The starting design is a 69-residue minibinder that lays two helices against an SMI1/KNR4 family protein from Pseudomonadota. The first helix supplies most of the contacts, with the second adding support alongside it.

Target sequence: MIERDELMKRFQINNPARSSEVDDVSSKIFIPNDYLSFLRVSNGLSSLGRISLLEVEDLFERNVDYEVGEYLPGYLMIGDDGGGVAILMDKHGLIFENDMGTMMQETMVKSAESLEQLLIDFNGLTVSER

Starting binder: SRDRERRRKLRDLRKRIRKFARIFIRYRAKKNGDANERDFEELFESMEERFEEKIRILERKFRRERRRR

Predicted starting complex, target first:
């Protein structure tokens, strides 16, 4: 469970996502449980020079735009680093990074064991920044 | 032939990569409210450099898959 107070120290956060919006988007695309849990703490988040995570209302469109379901089955794009690196989560909550220009299995990199590890332990930094 | 199919796959992949790079850049400009076009041009150039590197990697991979036969 990610603590809201710890997030506020590191990121610009939002109010929790509304349950009706979460339910609506969940009917259109699979959202891993760990990202659902995060949305109940904050509807996305942002930072200057570090990662941003998608608000619930952007999840469907952004994943359709990059055709994630076709090219990276089993993953949900949950954000990016502001420099062309996508942040993705699998059904188990593991965190991956990919080049937003390619979005293919061959360019996928394991980033963190959990969203908590990425955001708190690694301070929202990508693999190349740490 | 296998060579024609491989060359077609590489061309299609190049088109996809350029499409995704443009989508990303437009989204970041919109979301950040950032009007500094120079910063986004640098990002676009950086993505194009990575694009060329990714294509070279894929070309070597496709050549290796053929040789393993």
């Amino acid at each position: 469970m990610i603590e809201r107070d710890e997030l506020m120290k590191r990121f610009q956060i939002n109010n929790p996502a509304r349950s009706s919006e979460v339910d609506d988007v969940s009917s259109k695309i699979f959202i891993p449980n760990d990202y659902l849990s995060f949305l109940r703490v904050s509807n996305g988040l942002s930072s200057l020079g570090r990662i941003s995570l998608l608000e619930v209302e952007d999840l469907f469109e952004r994943n359709v735009d990059y055709e994630v379901g076709e090219y990276l089955p089993g993953y949900l794009m949950i954000g990016d680093d502001g420099g062309g690196v996508a942040i993705l989560m699998d059904k188990h909550g593991l965190i991956f990074e990919n080049d937003m220009g390619t979005m293919m299995q061959e360019t996928m990199v394991k980033s963190a064991e959990s969203l908590e590890q990425l955001l708190i332990d690694f301070n929202g930094l990508t693999v190349s920044e740490r | 032939s296998r060579d024609r199919e491989r060359r077609r796959k590489l061309r299609d992949l190049r088109k996809r990569i350029r499409k995704f790079a443009r989508i990303f850049i437009r989204y970041r400009a919109k979301k950040n409210g950032d009007a500094n076009e120079r910063d986004f041009e640098e990002l676009f150039e950086s993505m194009e450099e990575r694009f060329e590197e990714k294509i070279r990697i894929l070309e070597r991979k496709f050549r290796r898959e053929r040789r393993r036969r």

At the center, binder Phe20 rests against target Tyr66, Gly101 and Met103, while binder Phe24 settles against target Asp80, Met100 and a glycine loop, Gly82 to Gly84. Around them, binder Lys19, Lys31 and Arg50 form salt bridges with target Glu67, Asp58 and Asp99, respectively.

All structures here are predicted, and every binding outcome is computed from them rather than measured. Each round mutates the running best binder, and its mutations carry forward only if the variant comes out ahead.

## Round 1: positions 16 and 17

What happens with Arg16Trp and Ile17Thr? Computed binding goes down. Binder Arg16 originally touches target Tyr71 and hydrogen-bonds to the Thr102 backbone, while binder Ile17 lies against target Gly101 and Thr102. A bulky indole may fit poorly where the flexible arginine sat, but the variant cannot be placed reliably, so its contacts are unknown.

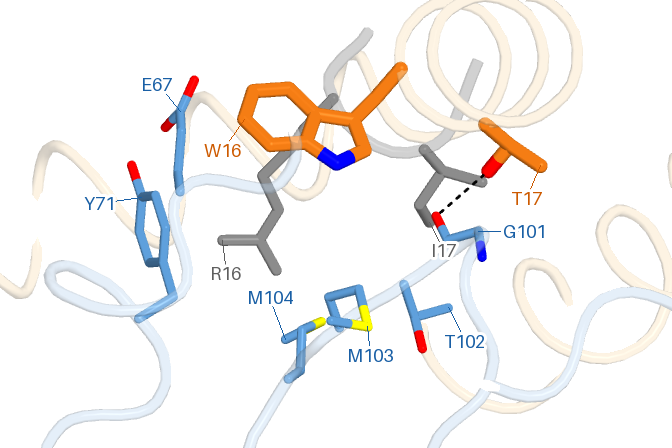
Arg16Trp and Ile17Thr, with old side chains in gray, new ones in orange and target residues, including Tyr71, Gly101 and Thr102, in blue. Here and below, any dashes link polar atoms that lie close in one sampled model; the discussion ignores those that don't recur across predictions.

## Round 2: positions 3, 20 and 32

How do Asp3Glu, Phe20Asn and Asn32Tyr fare? The variant outperforms the start in silico and becomes the running best. Binder Asn20 gives up target Met103 but stays against Tyr66 and Gly101, adding a hydrogen bond to the Gly101 backbone. A small amide plausibly suits this exposed main chain. Binder Tyr32 newly reaches target Ser52 and may share the credit, while position 3 makes no lasting contact.

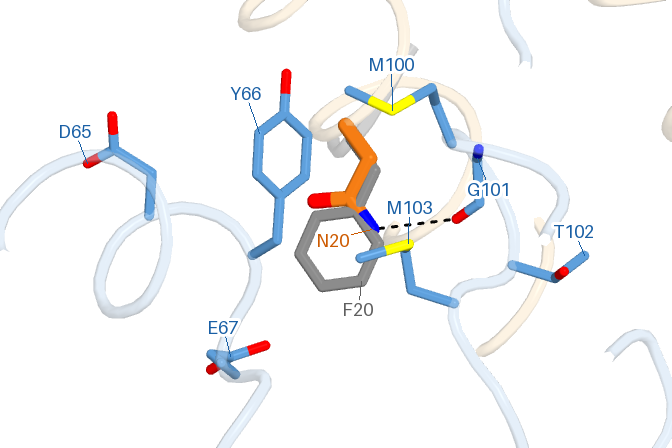
Phe20Asn beside target Tyr66, Gly101 and Met103.

## Round 3: positions 16 and 27

Do Arg16Lys and Tyr27His make a difference? The pair is predicted to be neutral. Binder Lys16 trades arginine's links to target Tyr66 and Glu67 for a hydrogen bond to the Met103 backbone, keeping the one to Thr102. Binder His27 stays against target Arg62 and adds a hydrogen bond to it. Gains and losses may simply cancel.

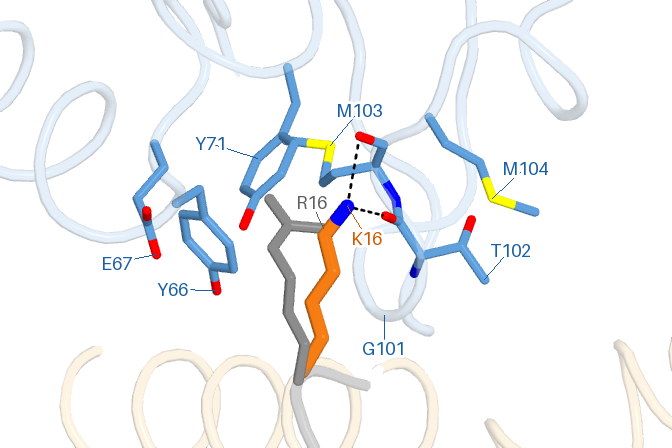
Arg16Lys among target Tyr66, Glu67, Thr102 and Met103.

## Round 4: positions 31 and 39

What about Lys31Gln with Asp39Glu? This variant underperforms in silico. Binder Lys31 pairs with target Glu55 and Asp58 in the running best, and uncharged glutamine holds neither. Since binder position 39 has no stable contact before or after, the lost salt bridges are the likelier cause.

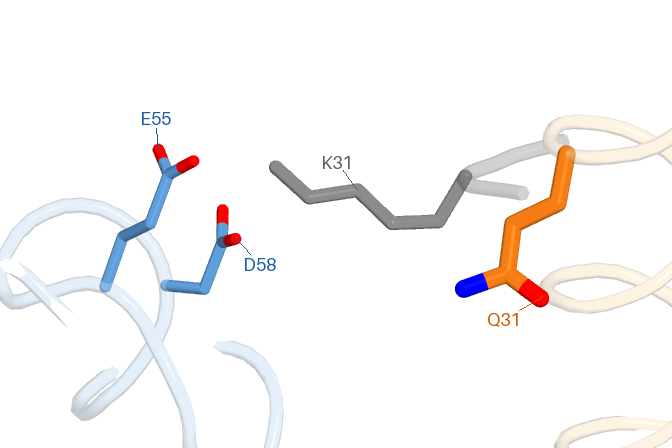
Lys31Gln with target Glu55 and Asp58.

## Round 5: positions 24, 32 and 61

Where do Phe24Ile, Tyr32Phe and Lys61Glu lead? Computed binding falls. Binder Ile24 touches target Tyr66 and Met100 but misses Asp80 and the glycine loop, suggesting that a branched side chain covers bare backbone less well than a flat ring. Binder Phe32 also loses target Ser52, while position 61 stays out of steady contact.

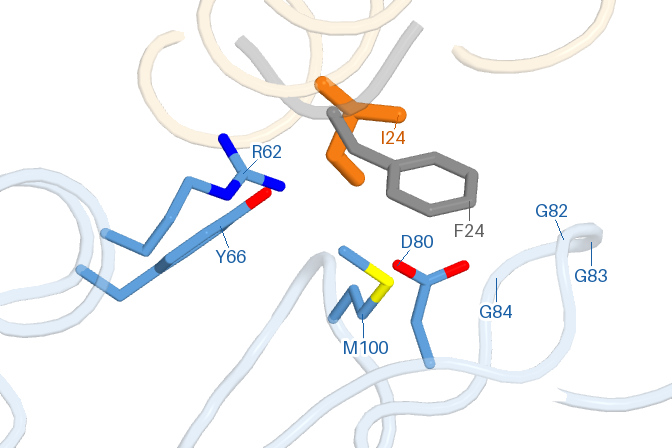
Phe24Ile near target Tyr66, Met100 and Gly82 to Gly84.

## Round 6: positions 20 and 51

How does the design respond to Asn20Asp and Phe51Leu? They are predicted to be strongly deleterious. No dependable bound arrangement emerges. Aspartate cannot donate a hydrogen bond to the target Gly101 backbone as asparagine can, and it brings negative charge to an acidic surface. Removing the binder's Phe51 ring from target Asp99 and Gly101 may also matter.

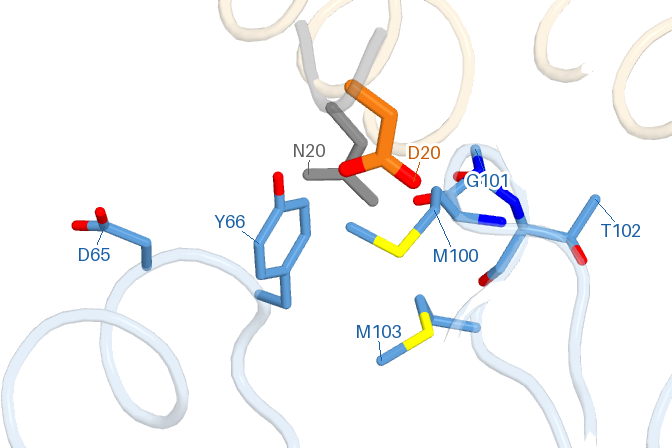
Asn20Asp, with the variant laid onto the earlier design's pose, near target Tyr66, Met100 and Gly101.

## Round 7: positions 16 and 17

What comes of Arg16His and Ile17Asn? Computed binding goes up, making this the running best. Binder His16 keeps a hydrogen bond to the target Tyr66 backbone and lies against Glu67 and Tyr71, though arginine's salt bridge and Thr102 bond disappear. Binder Asn17 touches only target Gly101. Elsewhere, binder Arg50 gains a salt bridge to target Asp99, while binder Asn20 loses target Gly101. These mixed changes do not clearly explain the gain.

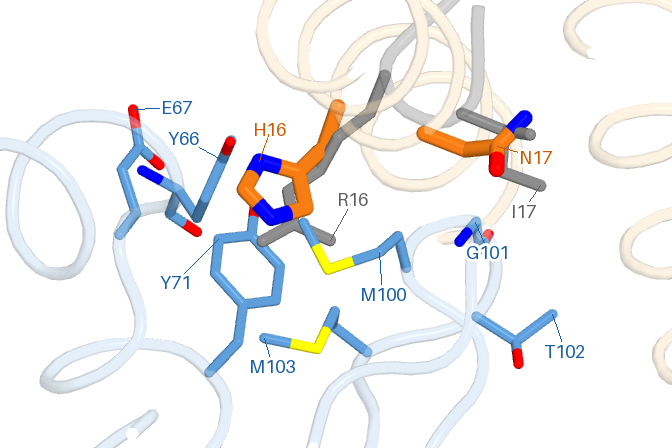
Arg16His and Ile17Asn beside target Tyr66, Glu67, Tyr71 and Gly101.

## Round 8: positions 17 and 28

Do Asn17Phe and Arg28Thr move the prediction? The variant underperforms by a wide margin in silico. Binder Arg28 hydrogen-bonds to target Ser52 and pairs with Asp80, and the short, neutral threonine does neither. Binder Phe17 finds no partner beyond target Gly101. Either the lost polar links or the added bulk could be responsible.

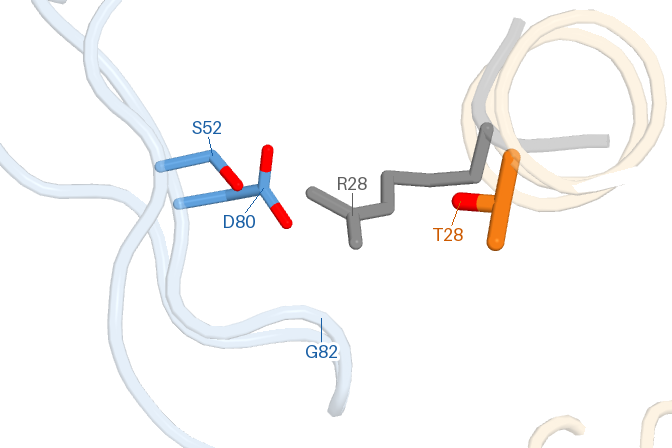
Arg28Thr with target Ser52, Asp80 and Gly82.

## Round 9: positions 13, 32 and 54

What do Leu13Met, Tyr32Glu and Lys54Asn do together? Computed binding holds about level. On the target, contact with Met104 and Thr107 survives, but the three mutated residues let go of Tyr71, Ser52 and Thr102, respectively. Those contacts may be dispensable, or offset by new ones such as binder Tyr27 against target Leu54.

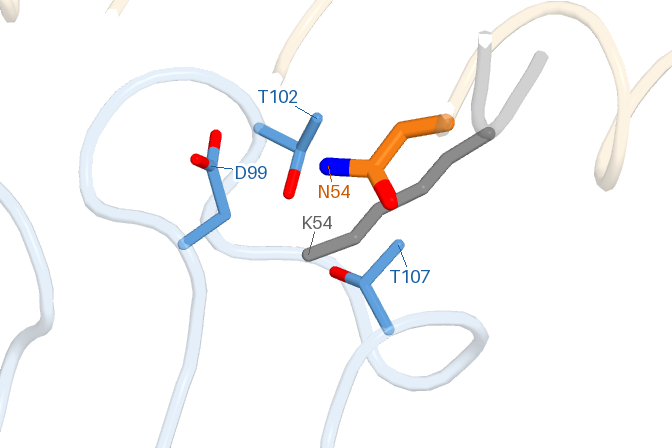
Lys54Asn near target Asp99, Thr102 and Thr107.

## Round 10: positions 23, 51 and 55

How do Ile23Phe, Phe51Gln and Ile55Trp turn out? Computed binding drops steeply. Beforehand, binder Ile23 fits against target Asp65 and Tyr66, binder Phe51 covers target Gly101 and Thr102, and binder Ile55 has no regular partner. Crowding or the loss of the Phe51 ring could be at fault, but the variant's placement is too uncertain to tell.

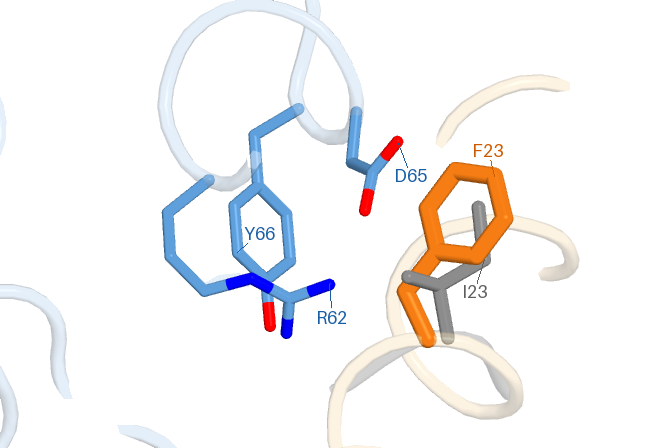
Ile23Phe beside target Arg62, Asp65 and Tyr66.

## Round 11: positions 16 and 47

What follows from His16Lys and Met47Phe? The pair is predicted to be beneficial and joins the running best. Binder Lys16 hydrogen-bonds to the backbone of target Thr102 and Met103 in place of Tyr66. Binder Phe47 extends methionine's contact with target Gly84 to Met100 and Gly101, and binder Asn20 regains its bond to target Gly101. Both mutations plausibly tighten the hold on the same loop, though their effects are not separated.

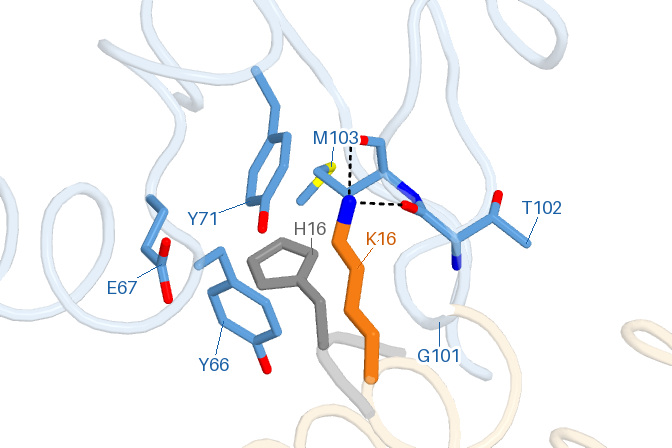
His16Lys among target Tyr66, Tyr71, Thr102 and Met103.

## Round 12: positions 16, 20 and 47

And Lys16Ser, Asn20Tyr and Phe47Leu? They underperform badly in silico. The binder shifts, with its Ser16 out of steady contact and its Leu47 only grazing target Gly83 and Gly84. Binder Tyr20 still meets target Tyr66 and Gly101, but without asparagine's backbone hydrogen bonds. Losing so much of the grip on the target's Met100 to Met103 stretch probably explains the fall.

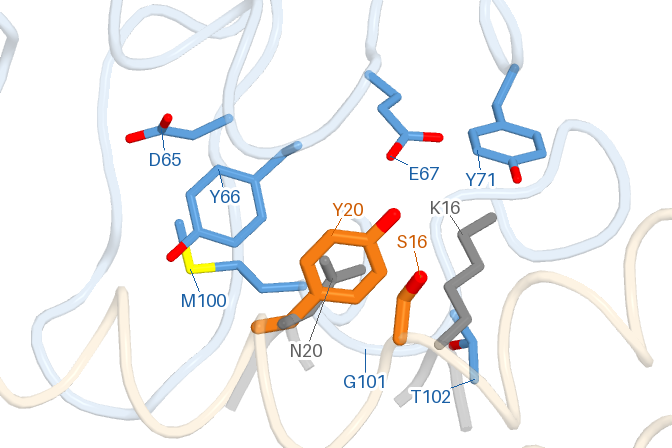
Asn20Tyr and Lys16Ser near target Tyr66, Tyr71, Gly101 and Thr102.

## Round 13: positions 43 and 51

What is the effect of Leu43Phe with Phe51Asp? Computed binding goes down sharply. Binder Phe43 sits more firmly on target Gly83 than leucine does, but binder Asp51 loses the ring's contact with target Thr102. A carboxylate may be unwelcome near this acidic surface, and binder Lys16 and Arg50 each lose a hydrogen bond to target backbone.

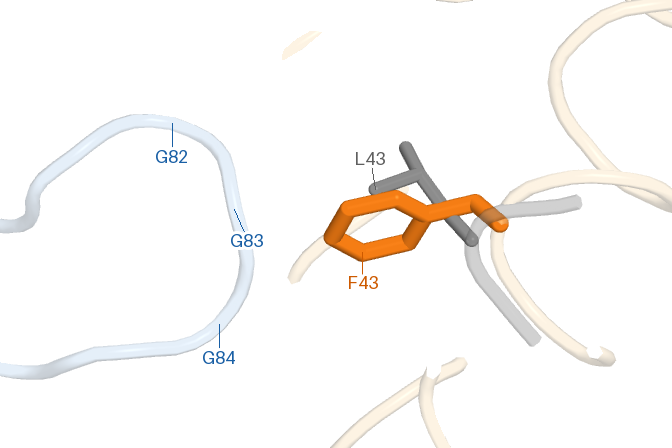
Leu43Phe beside target Gly82, Gly83 and Gly84.

## Round 14: positions 19 and 27

Does anything change with Lys19Arg and Tyr27His? The variant roughly ties the running best in silico. Binder Arg19 keeps the salt bridge to target Glu67 and adds a bond to the Asp65 backbone. Perhaps offsetting that, binder His27 retains target Arg62 but drops the bond to Asp58, and binder Lys31 loses its salt bridges.

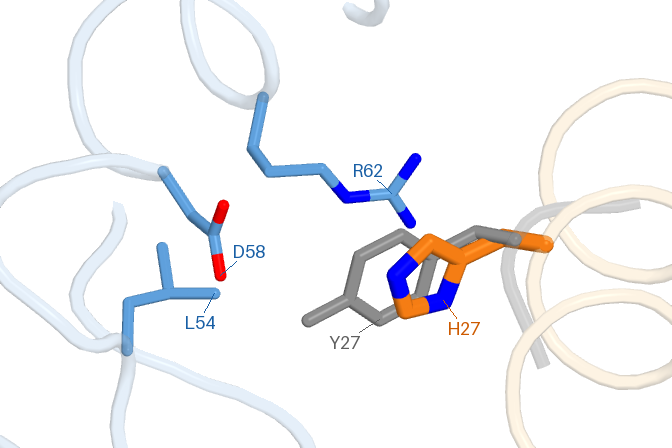
Tyr27His with target Leu54, Asp58 and Arg62.

## Round 15: positions 20 and 58

How does Asn20Asp fare alongside Leu58Ala? The combination is predicted to be highly deleterious. The binder moves, and its Asp20 touches only target Tyr66, losing the backbone bonds to Met100 and Gly101. Binder Ala58 keeps target Met104 but no longer reaches Glu106. Together with round 6, this casts suspicion on the aspartate, although it is never tested alone.

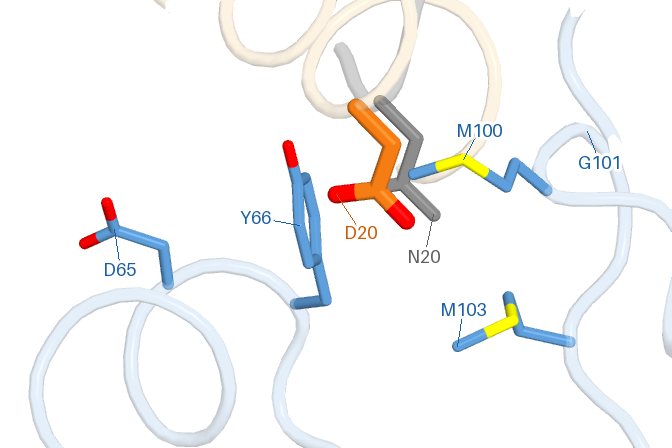
Asn20Asp near target Tyr66, Met100 and Gly101.

## Round 16: positions 16 and 27

What do Lys16Met and Tyr27Asp bring? Computed binding declines. Binder Met16 lies against target Tyr71 and Thr102 but cannot donate lysine's hydrogen bonds. Binder Asp27 exchanges tyrosine's bond to target Asp58 for a salt bridge with Arg62, yet it also sits close to target Asp65, where repulsion may cancel the benefit.

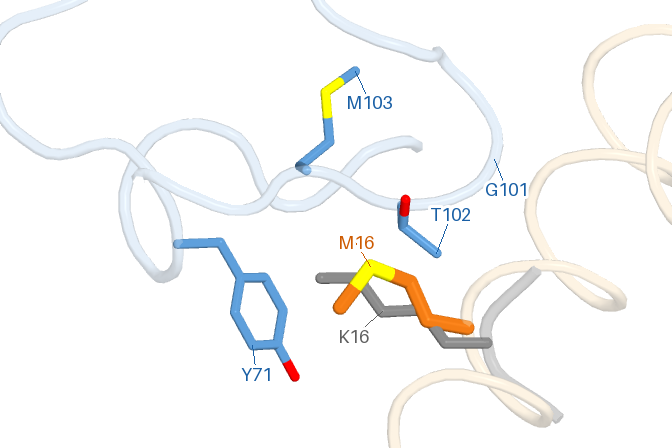
Lys16Met beside target Tyr71, Thr102 and Met103.

## Round 17: positions 24, 47 and 54

Where do Phe24His, Phe47Gln and Lys54Tyr leave the design? It underperforms heavily in silico. Binder His24 hydrogen-bonds to the target Gly83 backbone but no longer covers the glycine loop, and binder Gln47 merely brushes target Asp99. Binder Tyr54 spreads from target Thr107 onto Asp99, Thr102 and Met104, apparently without making up for the two phenyl rings.

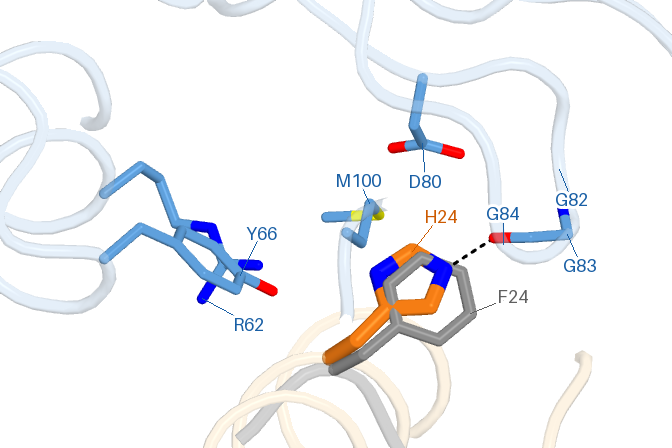
Phe24His among target Tyr66, Asp80, Gly83 and Met100.

## Round 18: positions 28 and 51

What about Arg28Gln and Phe51Tyr? They are predicted to be neutral. By now binder Arg28 only skims target Asp80 and Gly82, and glutamine does the same. Binder Tyr51 touches target Thr102 more lightly than phenylalanine but preserves an aromatic ring, which may be why it is tolerated.

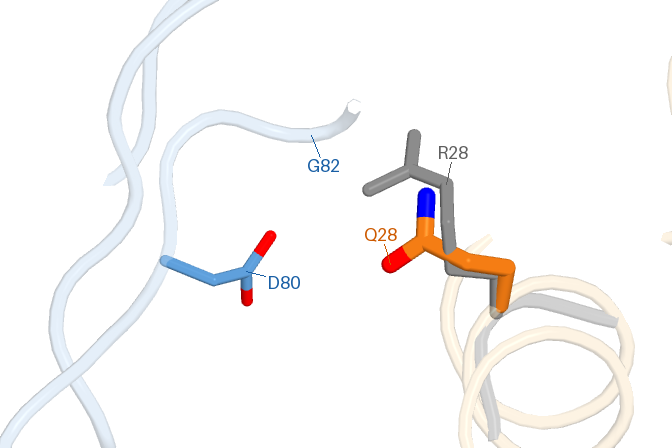
Arg28Gln with target Asp80 and Gly82.

## Round 19: positions 16 and 17

How do Lys16Leu and Asn17Gln compare with the running best? Computed binding is lower. Binder Leu16 touches target Glu67, Tyr71 and Met103 but forms none of lysine's backbone hydrogen bonds. Binder Gln17 stays on target Gly101, while binder Asn20 loses its hold there. The missing polar links are a likely cause.

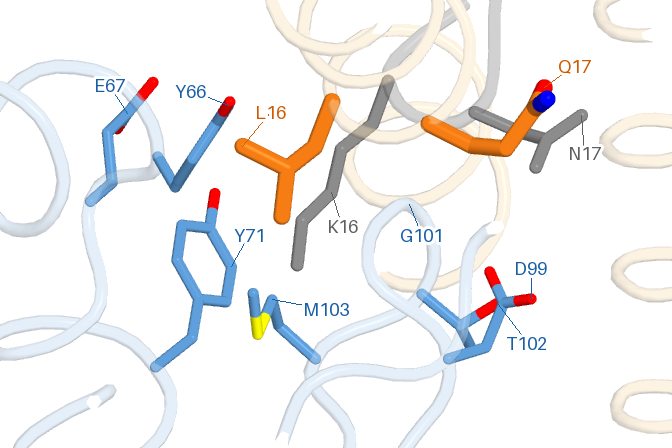
Lys16Leu and Asn17Gln near target Glu67, Tyr71, Gly101 and Met103.

## What this target wants

The best design overall comes from round 11 and far outperforms the start in silico. It carries Asp3Glu, Arg16Lys, Ile17Asn, Phe20Asn, Asn32Tyr and Met47Phe, and its interface is predicted with confidence.

Final binder: SRERERRRKLRDLRKKNRKNARIFIRYRAKKYGDANERDFEELFESFEERFEEKIRILERKFRRERRRR

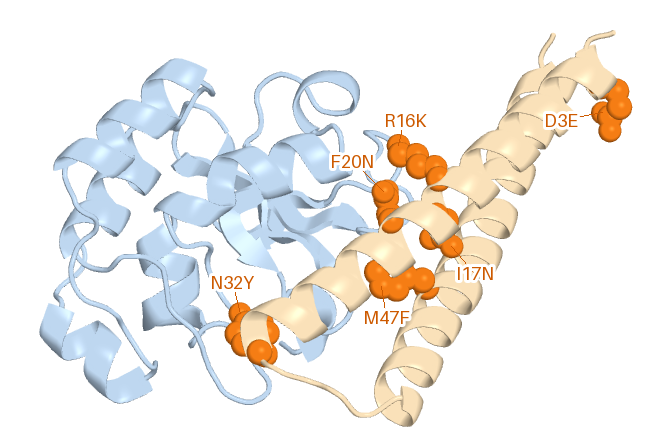
The whole final complex, with the target in pale blue, the binder in pale orange and side chains that differ from the start as orange spheres.

The predictions favor a binder that engages the exposed backbone of two target loops, Gly82 to Gly84 and Met100 to Met104. That means hydrogen-bond donors at binder positions 16 and 20, here lysine and asparagine, and phenyl rings at 24 and 47 that span both loops. An aromatic residue at binder position 51 also appears preferred. Around this core, binder Lys19, Lys31 and Arg50 meet the target's acidic side chains, while binder Leu13 and Leu58 cover target Met104.

Because the mutations come in groups, each single preference is an inference. With that caution, the predictions favor avoiding hydrophobic or very short residues at binder position 16, aspartate at 20 or 51, loss of the positive charge at 31, and smaller or more polar replacements for Phe24 and Phe47.